Edits to a nanobody designed against a Tumebacillus DUF1292 protein

The starting design was a 126-residue nanobody (VHH) modeled against a DUF1292 domain-containing protein from Tumebacillus. All structures and binding outcomes here were computed, and none was tested experimentally. Residues are numbered sequentially along each chain, without an antibody numbering scheme.

Target sequence: MEHHKFRFLKGREYAFFHEDVHLLLIDFERDEKKEIYRIDDQEADGTYILEYPGELYIEQIKEIITAIFFVQVNEEHREGRYAMGAYFTCQRKEYALFYDRENLENTELIFFRAAATGTGDYELSNITDEDEYREVVEHIQERYGHMFA

Starting design: DVQLVESGGGLVQAGGSLRVSCAASGRTFRAYGKGWFRQAPGKEREFVAAIRWSDGSTYYADSVKGRFTISRDSAKNTVYLQMNSLKPEDTAVYYCAASNFSDDEYLSLDAVYFYWGQGTQVTVSS

Here is the predicted structure of the unmutated complex.
Amino acid sequence: MEHHKFRFLKGREYAFFHEDVHLLLIDFERDEKKEIYRIDDQEADGTYILEYPGELYIEQIKEIITAIFFVQVNEEHREGRYAMGAYFTCQRKEYALFYDRENLENTELIFFRAAATGTGDYELSNITDEDEYREVVEHIQERYGHMFA
Amino acid sequence: DVQLVESGGGLVQAGGSLRVSCAASGRTFRAYGKGWFRQAPGKEREFVAAIRWSDGSTYYADSVKGRFTISRDSAKNTVYLQMNSLKPEDTAVYYCAASNFSDDEYLSLDAVYFYWGQGTQVTVSS
Repeated sequence: MEHHKFRFLKGREYAFFHEDVHLLLIDFERDEKKEIYRIDDQEADGTYILEYPGELYIEQIKEIITAIFFVQVNEEHREGRYAMGAYFTCQRKEYALFYDRENLENTELIFFRAAATGTGDYELSNITDEDEYREVVEHIQERYGHMFA
Repeated sequence: DVQLVESGGGLVQAGGSLRVSCAASGRTFRAYGKGWFRQAPGKEREFVAAIRWSDGSTYYADSVKGRFTISRDSAKNTVYLQMNSLKPEDTAVYYCAASNFSDDEYLSLDAVYFYWGQGTQVTVSS
């Protein structure tokens, strides 16, 4: 298991979860290059301890990242590009949770049911069943709640 | 970090009025919804009222509609519950809660609230 300390001077860093796996996406926008690492630990000074998660795992999540890692919110009182905080399974359905990475003072969390539509794309939809909504929110709070201050 | 602190509870005669307050302490964030819940001895906690941070929209349980008013003072980061025409069945511990989710349809669900105060006792005597 390879164990590395990294700081990325020219990329934007996005920490997120796929299920219970803590990941770091580094987006080198000028180079149109993205790298994904598993976060093994974080030191007191904020330095990440990273591990390469393996090519097969990256292939597993690559379509999700390409299709829906960011969502644009253009509503009356919530506007901006939100980043994925988590992608997870709950009761055999898949969900994506988003937050305002560009303005961390905005503590809004939004989430959707996610479904592959084929050909590498995904559909995000609202949850309209109250029991389903409760289950997903309880899942978010239990697994991810302390990560979103 | 956020702490929610309720105040203003006490003993009041039936038909009377009382105002409870909830102040957010800590520096820096806006919850999208704030709500009041209550729990009477031997009963489950129930929804009372909620206010959406962004536009001030309000939502009430049927049992308190017309008697209770939720309001906010954004400058003090404080939410109020004005309780009028109080009845003995309003006796409960009243809890303030805050949600990070923006969905209006679910502000009556206790599950959407990640932050809770310690509660303030309201006792309505006959």

The binder sat on the target mainly through CDR3. Its residues 100 to 102 ran beside the target loop from Thr107 to Leu109, with Phe101 reaching a neighboring hydrophobic patch. Further along, CDR3 covered the target helix from Glu130 to Gln141, where binder Asp110 formed a salt bridge with Arg134. CDR1 touched target Thr107 and Glu108, and CDR2 touched His77. Each variant was made from the best design so far, the incumbent, and compared with it. Edited positions always belong to the binder.

Changing Asn100 to Glu and Leu109 to Asn, both in CDR3, appeared to leave predicted affinity far lower. Asn100 had hydrogen-bonded to the backbone of target Thr107 and Leu109, while the binder's own Leu109 had rested against target Glu130. The variant could not be placed reliably. An added negative charge near an acidic loop and a lost nonpolar contact were both plausible causes.

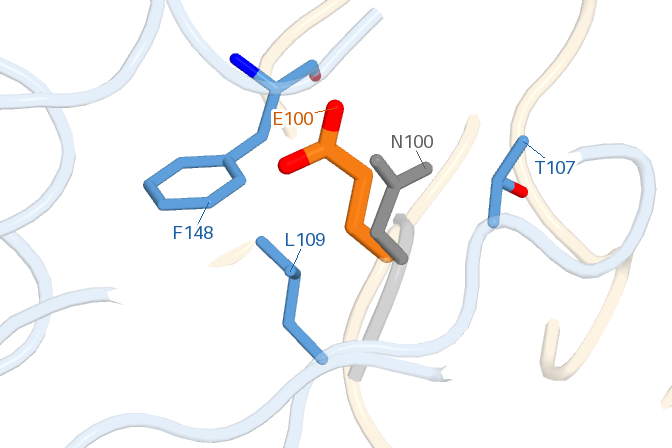
Asn100 to Glu, laid onto the earlier pose, with the old side chain gray, the new one orange, and target Thr107, Leu109 and Phe148 blue. In every panel, a dashed line is a polar contact in that particular model; the text goes by what most predictions agree on, which may be fewer bonds.

When Asp103 was changed to Leu, predicted affinity fell steeply. This CDR3 aspartate had lain against target Tyr133 and hydrogen-bonded to it. Leucine is similar in size but cannot make that bond, and no dependable binding arrangement emerged.

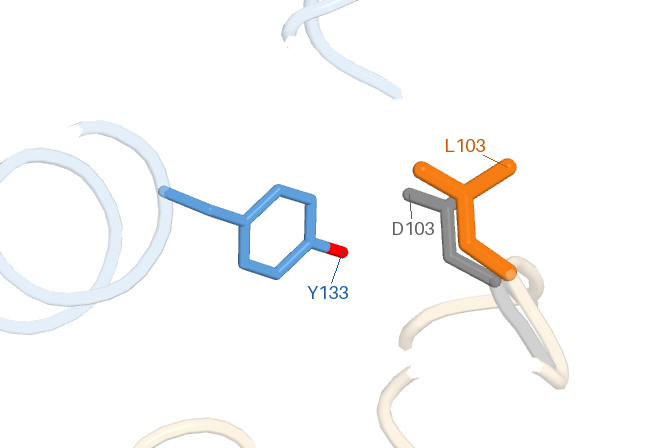
Asp103 to Leu, shown with target Tyr133.

Should the binder carry Asp103 to Ile, its affinity was expected to fall. Isoleucine still touched target Tyr133 but without the hydrogen bond, and binder Asn100 lost its bond to the Thr107 backbone. Nonpolar contact seemed a poor substitute for the polar one, although the contacts did not explain why leucine had fared worse.

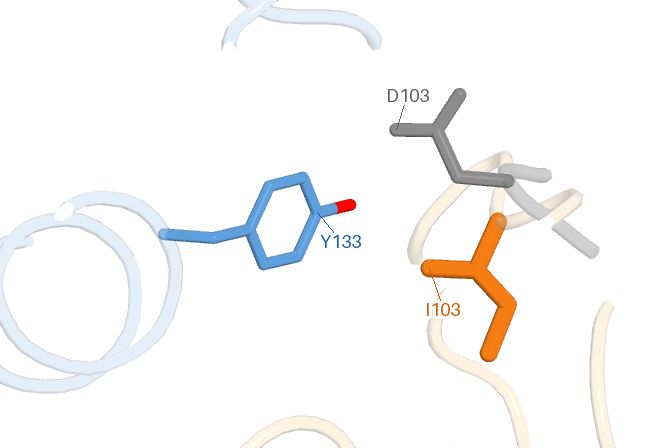
Asp103 to Ile, shown with target Tyr133.

The affinity of the Tyr106 to Thr variant was estimated to be far below the incumbent's. The CDR3 tyrosine had lain against target Glu130 and Tyr133 while hydrogen-bonding to the backbone of Ile127. Threonine has a hydroxyl but much less reach and no ring, and the variant's position on the target was uncertain.

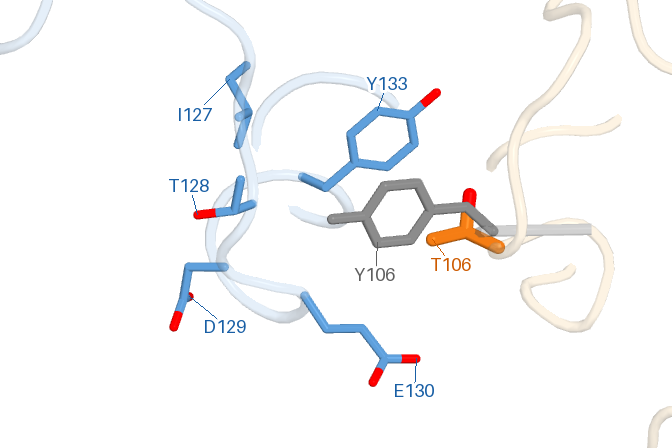
Tyr106 to Thr, beside target residues Ile127 through Glu130 and Tyr133.

Changing Tyr106 to Ser seemed to leave predicted affinity much lower. Again no trustworthy complex was obtained. Together with threonine, this suggested that a hydroxyl on a short side chain could not replace the tyrosine's ring contacts and its bond to target Ile127.

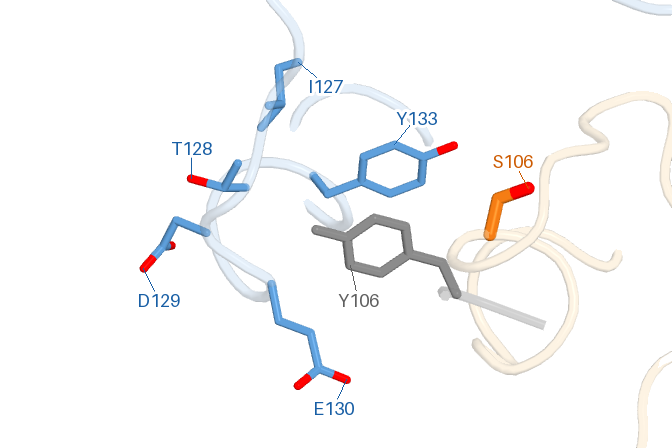
Tyr106 to Ser, beside target residues Ile127 through Glu130 and Tyr133.

When Phe101 to Ile and Asp103 to Phe were introduced together, predicted affinity fell. Phe101 had spanned target Leu109, Phe111, Val137 and Ile140, whereas the smaller isoleucine reached only Leu109 and Phe111. The new Phe103 gave up the bond to Tyr133 and found no lasting partner. Either loss could have contributed.

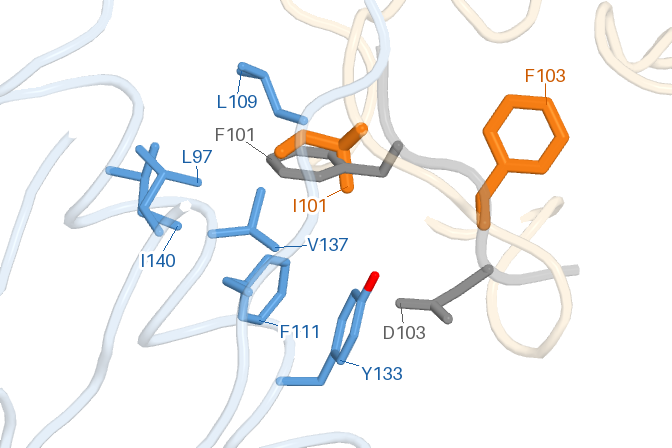
Phe101 to Ile and Asp103 to Phe, with target Leu97, Leu109, Phe111, Tyr133, Val137 and Ile140.

With Asp103 to Phe alone, affinity was expected to fall. Here the ring touched target Asn126 and Tyr133, and binder Asp55 gained contact with His77, but the hydrogen bond to Tyr133 was absent. This edit therefore carried a cost by itself, and every hydrophobic replacement so far pointed to the value of the aspartate's polar group.

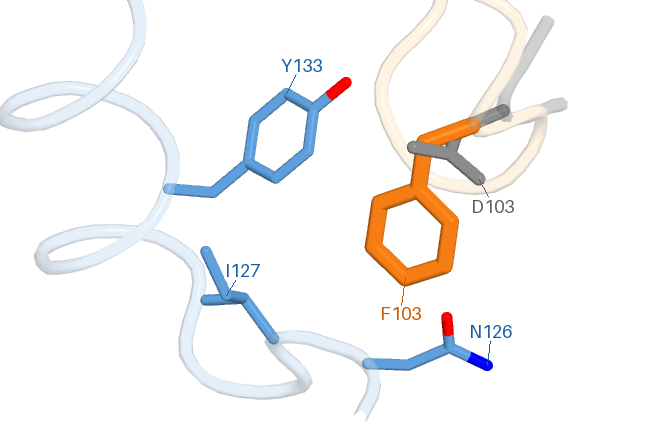
Asp103 to Phe, with target Asn126, Ile127 and Tyr133.

The variant combining Ala111 to Arg and Tyr113 to Asn in CDR3 had an estimated affinity far below the incumbent's. Ala111 had only grazed target Arg134, Val137, Glu138 and Gln141, and Tyr113 had no consistent target contact. The variant lacked a reliable placement. Arginine may have crowded the helix, or Tyr113 may have supported the CDR3 fold, but the contacts did not settle this.

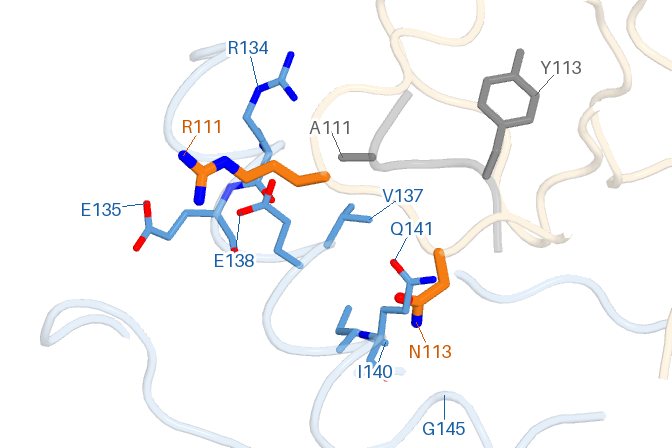
Ala111 to Arg and Tyr113 to Asn, laid onto the earlier pose, with target residues including Arg134, Val137, Glu138 and Gln141.

Changing Arg30 to Val in CDR1 appeared to leave predicted affinity about where it was. The backbone hydrogen bond from Arg30 to target Thr107 gave way to a glancing contact. Elsewhere, binder Ala111 met Glu138, while binder Arg52 came near the like charge of target Arg78. These shifts may have been minor or offsetting, and the starting design remained the incumbent.

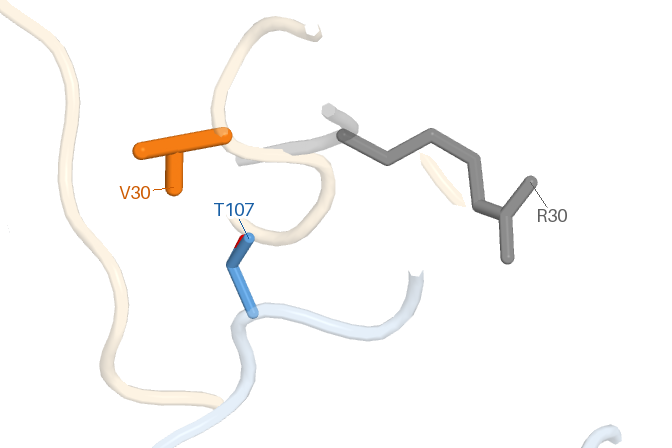
Arg30 to Val, shown with target Thr107.

When Leu109 was changed to Ser, predicted affinity dropped sharply. The leucine had rested against target Glu130, and without it the complex could not be modeled with confidence. Like the earlier pair containing Asn109, this was consistent with a need for nonpolar bulk, perhaps to cover the glutamate's aliphatic stem or to brace CDR3.

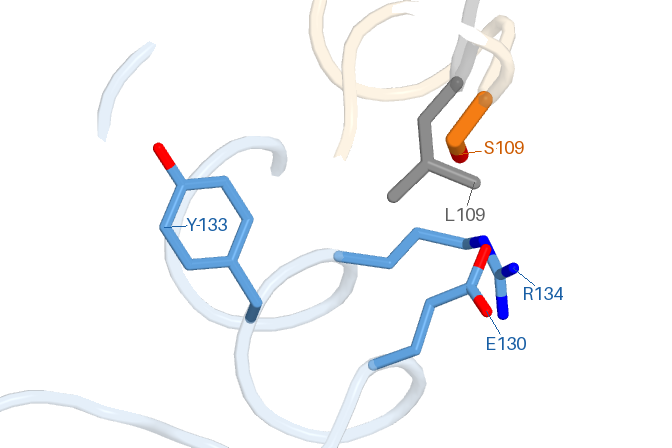
Leu109 to Ser, with target Glu130, Tyr133 and Arg134.

Should the binder carry both Arg52 to Leu and Tyr106 to Leu, its affinity was expected to fall greatly. Arg52 in CDR2 had touched and hydrogen-bonded to target His77, and Tyr106 had bonded to the Ile127 backbone. Leucine side chains can make neither bond. No clear binding geometry emerged, and the pair did not reveal which edit mattered.

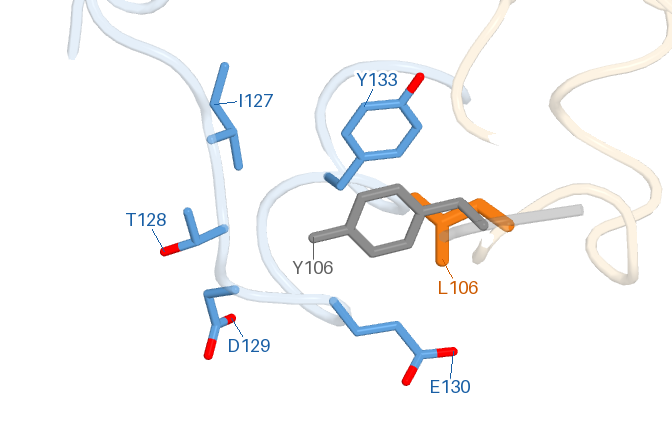
Tyr106 to Leu in the paired variant, beside target residues Ile127 through Glu130 and Tyr133.

The affinity of the Ser102 to Ala variant was estimated to be higher than the incumbent's. This CDR3 serine had hydrogen-bonded to target Glu108. Alanine gave up that bond, stayed against Glu108, and formed a main-chain hydrogen bond with target Leu109. Binder Tyr115 also reached Ala149, while Asn100 lost its bond to the Thr107 backbone. The small nonpolar side chain may have let the two backbones pair more closely. This variant became the incumbent.

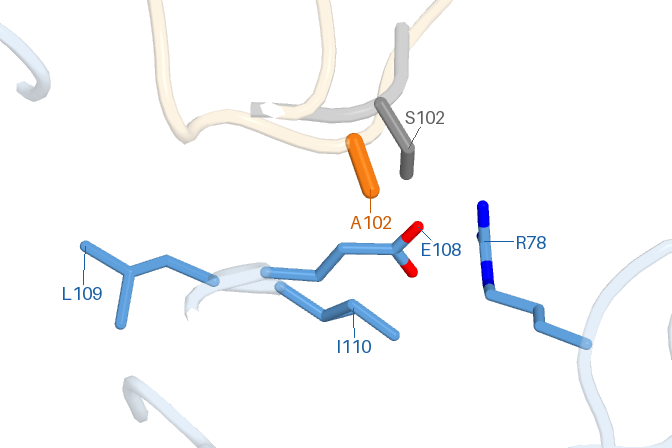
Ser102 to Ala, with target Arg78, Glu108, Leu109 and Ile110.

Changing Phe101 to Trp seemed to leave predicted affinity far lower. Tryptophan kept the contacts with target Leu109, Phe111, Val137 and Ile140 and added Leu97, but lost one that Phe101 made with Gln141 in the incumbent. Binder Ala111 gained Glu138, and Tyr115 left Ala149. The larger ring may have fitted the patch poorly, though the contacts alone did not account for so large a decline.

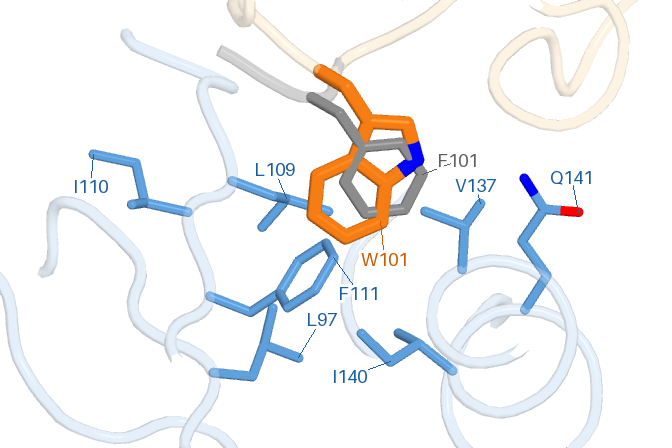
Phe101 to Trp, with target residues including Leu97, Leu109, Phe111, Val137, Ile140 and Gln141.

When Tyr106 to Leu was introduced alone, predicted affinity fell heavily. In the incumbent, the tyrosine bonded to the backbones of target Ile127 and Thr128 and lay against Glu130 and Tyr133. The leucine variant had no dependable placement. Since neither a small hydroxyl nor plain hydrophobic bulk had sufficed, the site probably required the ring and hydroxyl together.

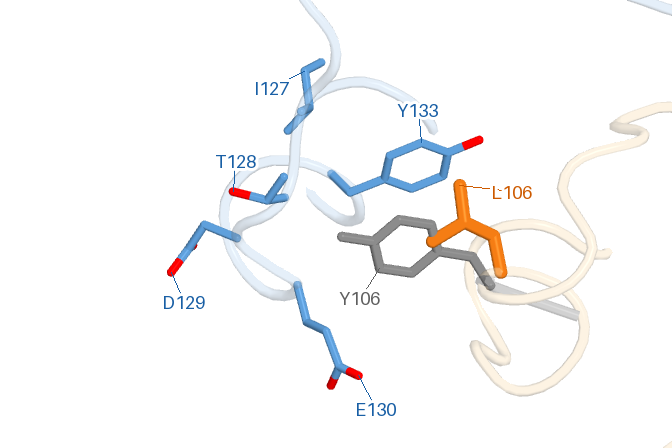
Tyr106 to Leu, beside target residues Ile127 through Glu130 and Tyr133.

With Tyr115 to Pro at the end of CDR3, affinity was expected to fall markedly. The tyrosine had touched target Ala149, and the proline variant could not be positioned reliably. The starting design had managed without that contact, so the likelier cause was proline's rigid backbone and missing amide hydrogen disturbing the base of the loop.

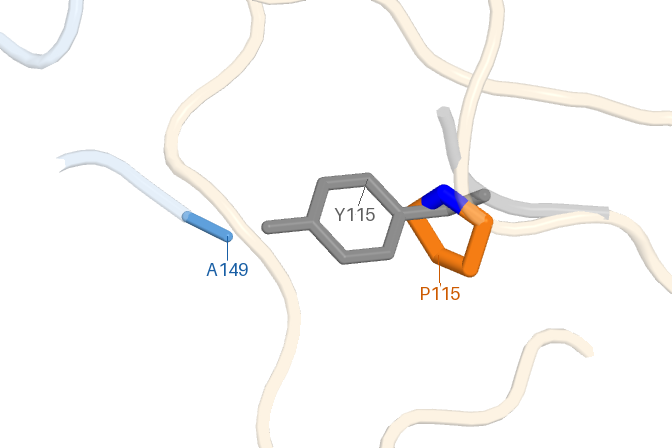
Tyr115 to Pro, laid onto the earlier pose, with target Ala149.

The affinity of the Glu105 to Arg variant was estimated to exceed the incumbent's. This CDR3 glutamate had made no persistent target contact. Arginine lay against target Asn126 and hydrogen-bonded to the Ile127 backbone. Its length and ability to donate hydrogen bonds probably suited that exposed backbone, and its charge may have suited the nearby acidic Asp129 and Glu130. The edit was carried forward alongside Ala102.

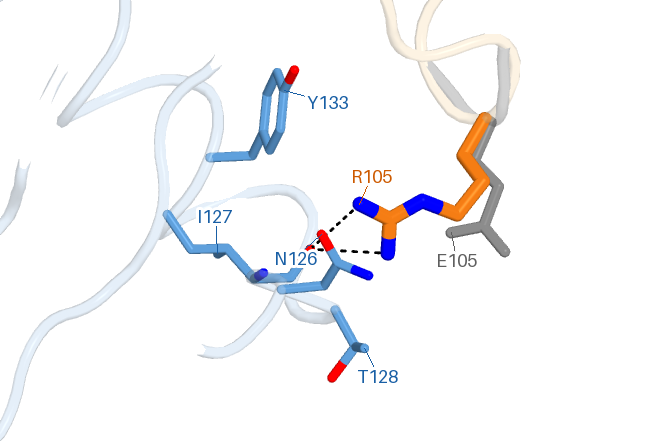
Glu105 to Arg, with target Asn126, Ile127, Thr128 and Tyr133.

Changing Ala31 to Val in CDR1 together with Arg105 to Leu appeared to leave predicted affinity far lower. Ala31 had only brushed target Thr107, whereas valine met His77. Leu105 lost the arginine's contacts with Asn126 and Ile127. Binder Val112 and Phe114 gained contacts with Val137 and Phe148, respectively, and Ala111 left Arg134. Removing the arginine was a plausible cause, but the valine's share was unknown.

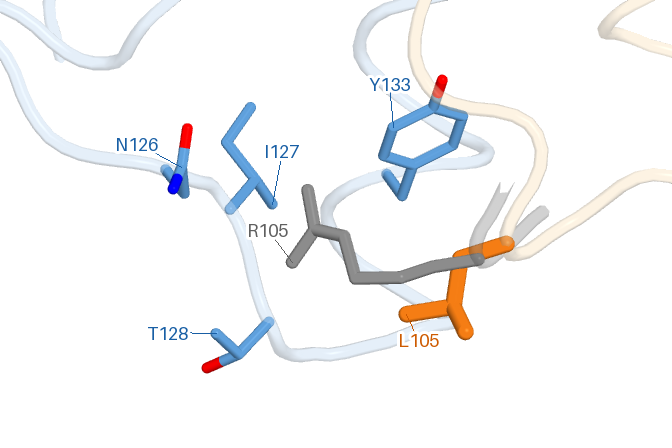
Arg105 to Leu, with target Asn126, Ile127, Thr128 and Tyr133.

When Asn100 to Leu and Ser108 to Tyr were introduced together in CDR3, predicted affinity rose. Leu100 gave up the asparagine's contact and hydrogen bond with target Thr107, kept the main-chain pairing with Leu109, and lay against both Leu109 and Phe148. Ser108 had lacked a stable partner, whereas Tyr108 touched and hydrogen-bonded to target Glu130. Binder Val112 and Phe114 gained contacts with Val137 and Phe148, while Arg30, Ala111 and Tyr115 lost theirs with Thr107, Arg134 and Ala149. Both new side chains seemed chemically matched to their neighbors, but neither was tried alone. Both edits were retained.

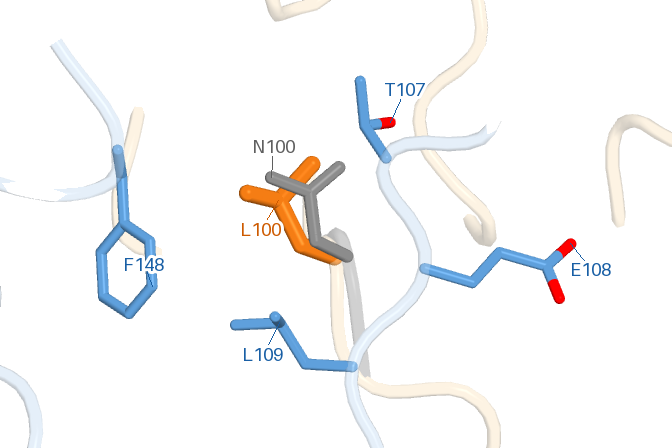
Asn100 to Leu, with target Thr107, Glu108, Leu109 and Phe148.

The best design overall thus carried Asn100 to Leu, Ser102 to Ala, Glu105 to Arg and Ser108 to Tyr. Its predicted affinity was far higher than the starting design's, and its interface was modeled with confidence. In that model, binder Arg27 and Tyr115 also bonded to the backbone of target Phe148, and binder Arg30 formed a salt bridge with target Glu105.

Final design: DVQLVESGGGLVQAGGSLRVSCAASGRTFRAYGKGWFRQAPGKEREFVAAIRWSDGSTYYADSVKGRFTISRDSAKNTVYLQMNSLKPEDTAVYYCAASLFADDRYLYLDAVYFYWGQGTQVTVSS

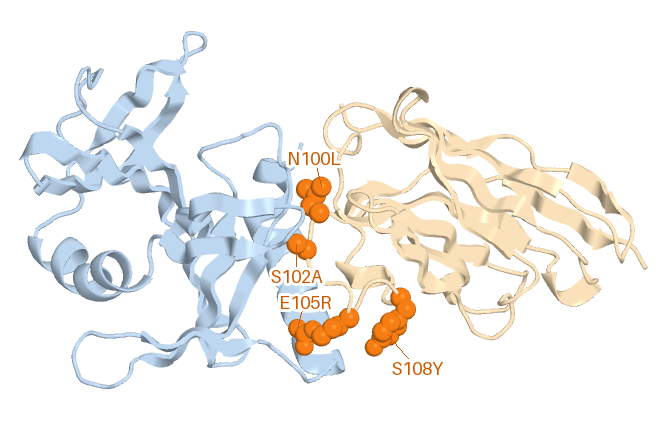
The whole final complex, with the target pale blue, the binder pale orange, and side chains that differ from the start as orange spheres.

For this target, the predictions favored an interface carried by CDR3. Phenylalanine at binder position 101 suited the hydrophobic patch of target Leu109, Phe111, Val137 and Ile140. It was best flanked by a small Ala102 and by Leu100, both pairing with the backbone of target Leu109. Around target Ile127 to Tyr133, the predictions favored hydrogen-bonding side chains: Asp103 for Tyr133, a long donor such as Arg105 for the Ile127 backbone, and Tyr106 with both ring and hydroxyl. Binder Leu109 and Tyr108 covered target Glu130, although Tyr108 and Leu100 were supported only as a pair. The Asp110 salt bridge to target Arg134 persisted but was never tested by an edit.

The predictions disfavored hydrophobic residues at 103, smaller replacements at 106, serine at 109, tryptophan at 101 and proline at 115. Glu100, Ile101, Leu105, Asn109, Arg111, Asn113, Val31 and Leu52 appeared only in unfavorable pairs, so their individual costs remained uncertain.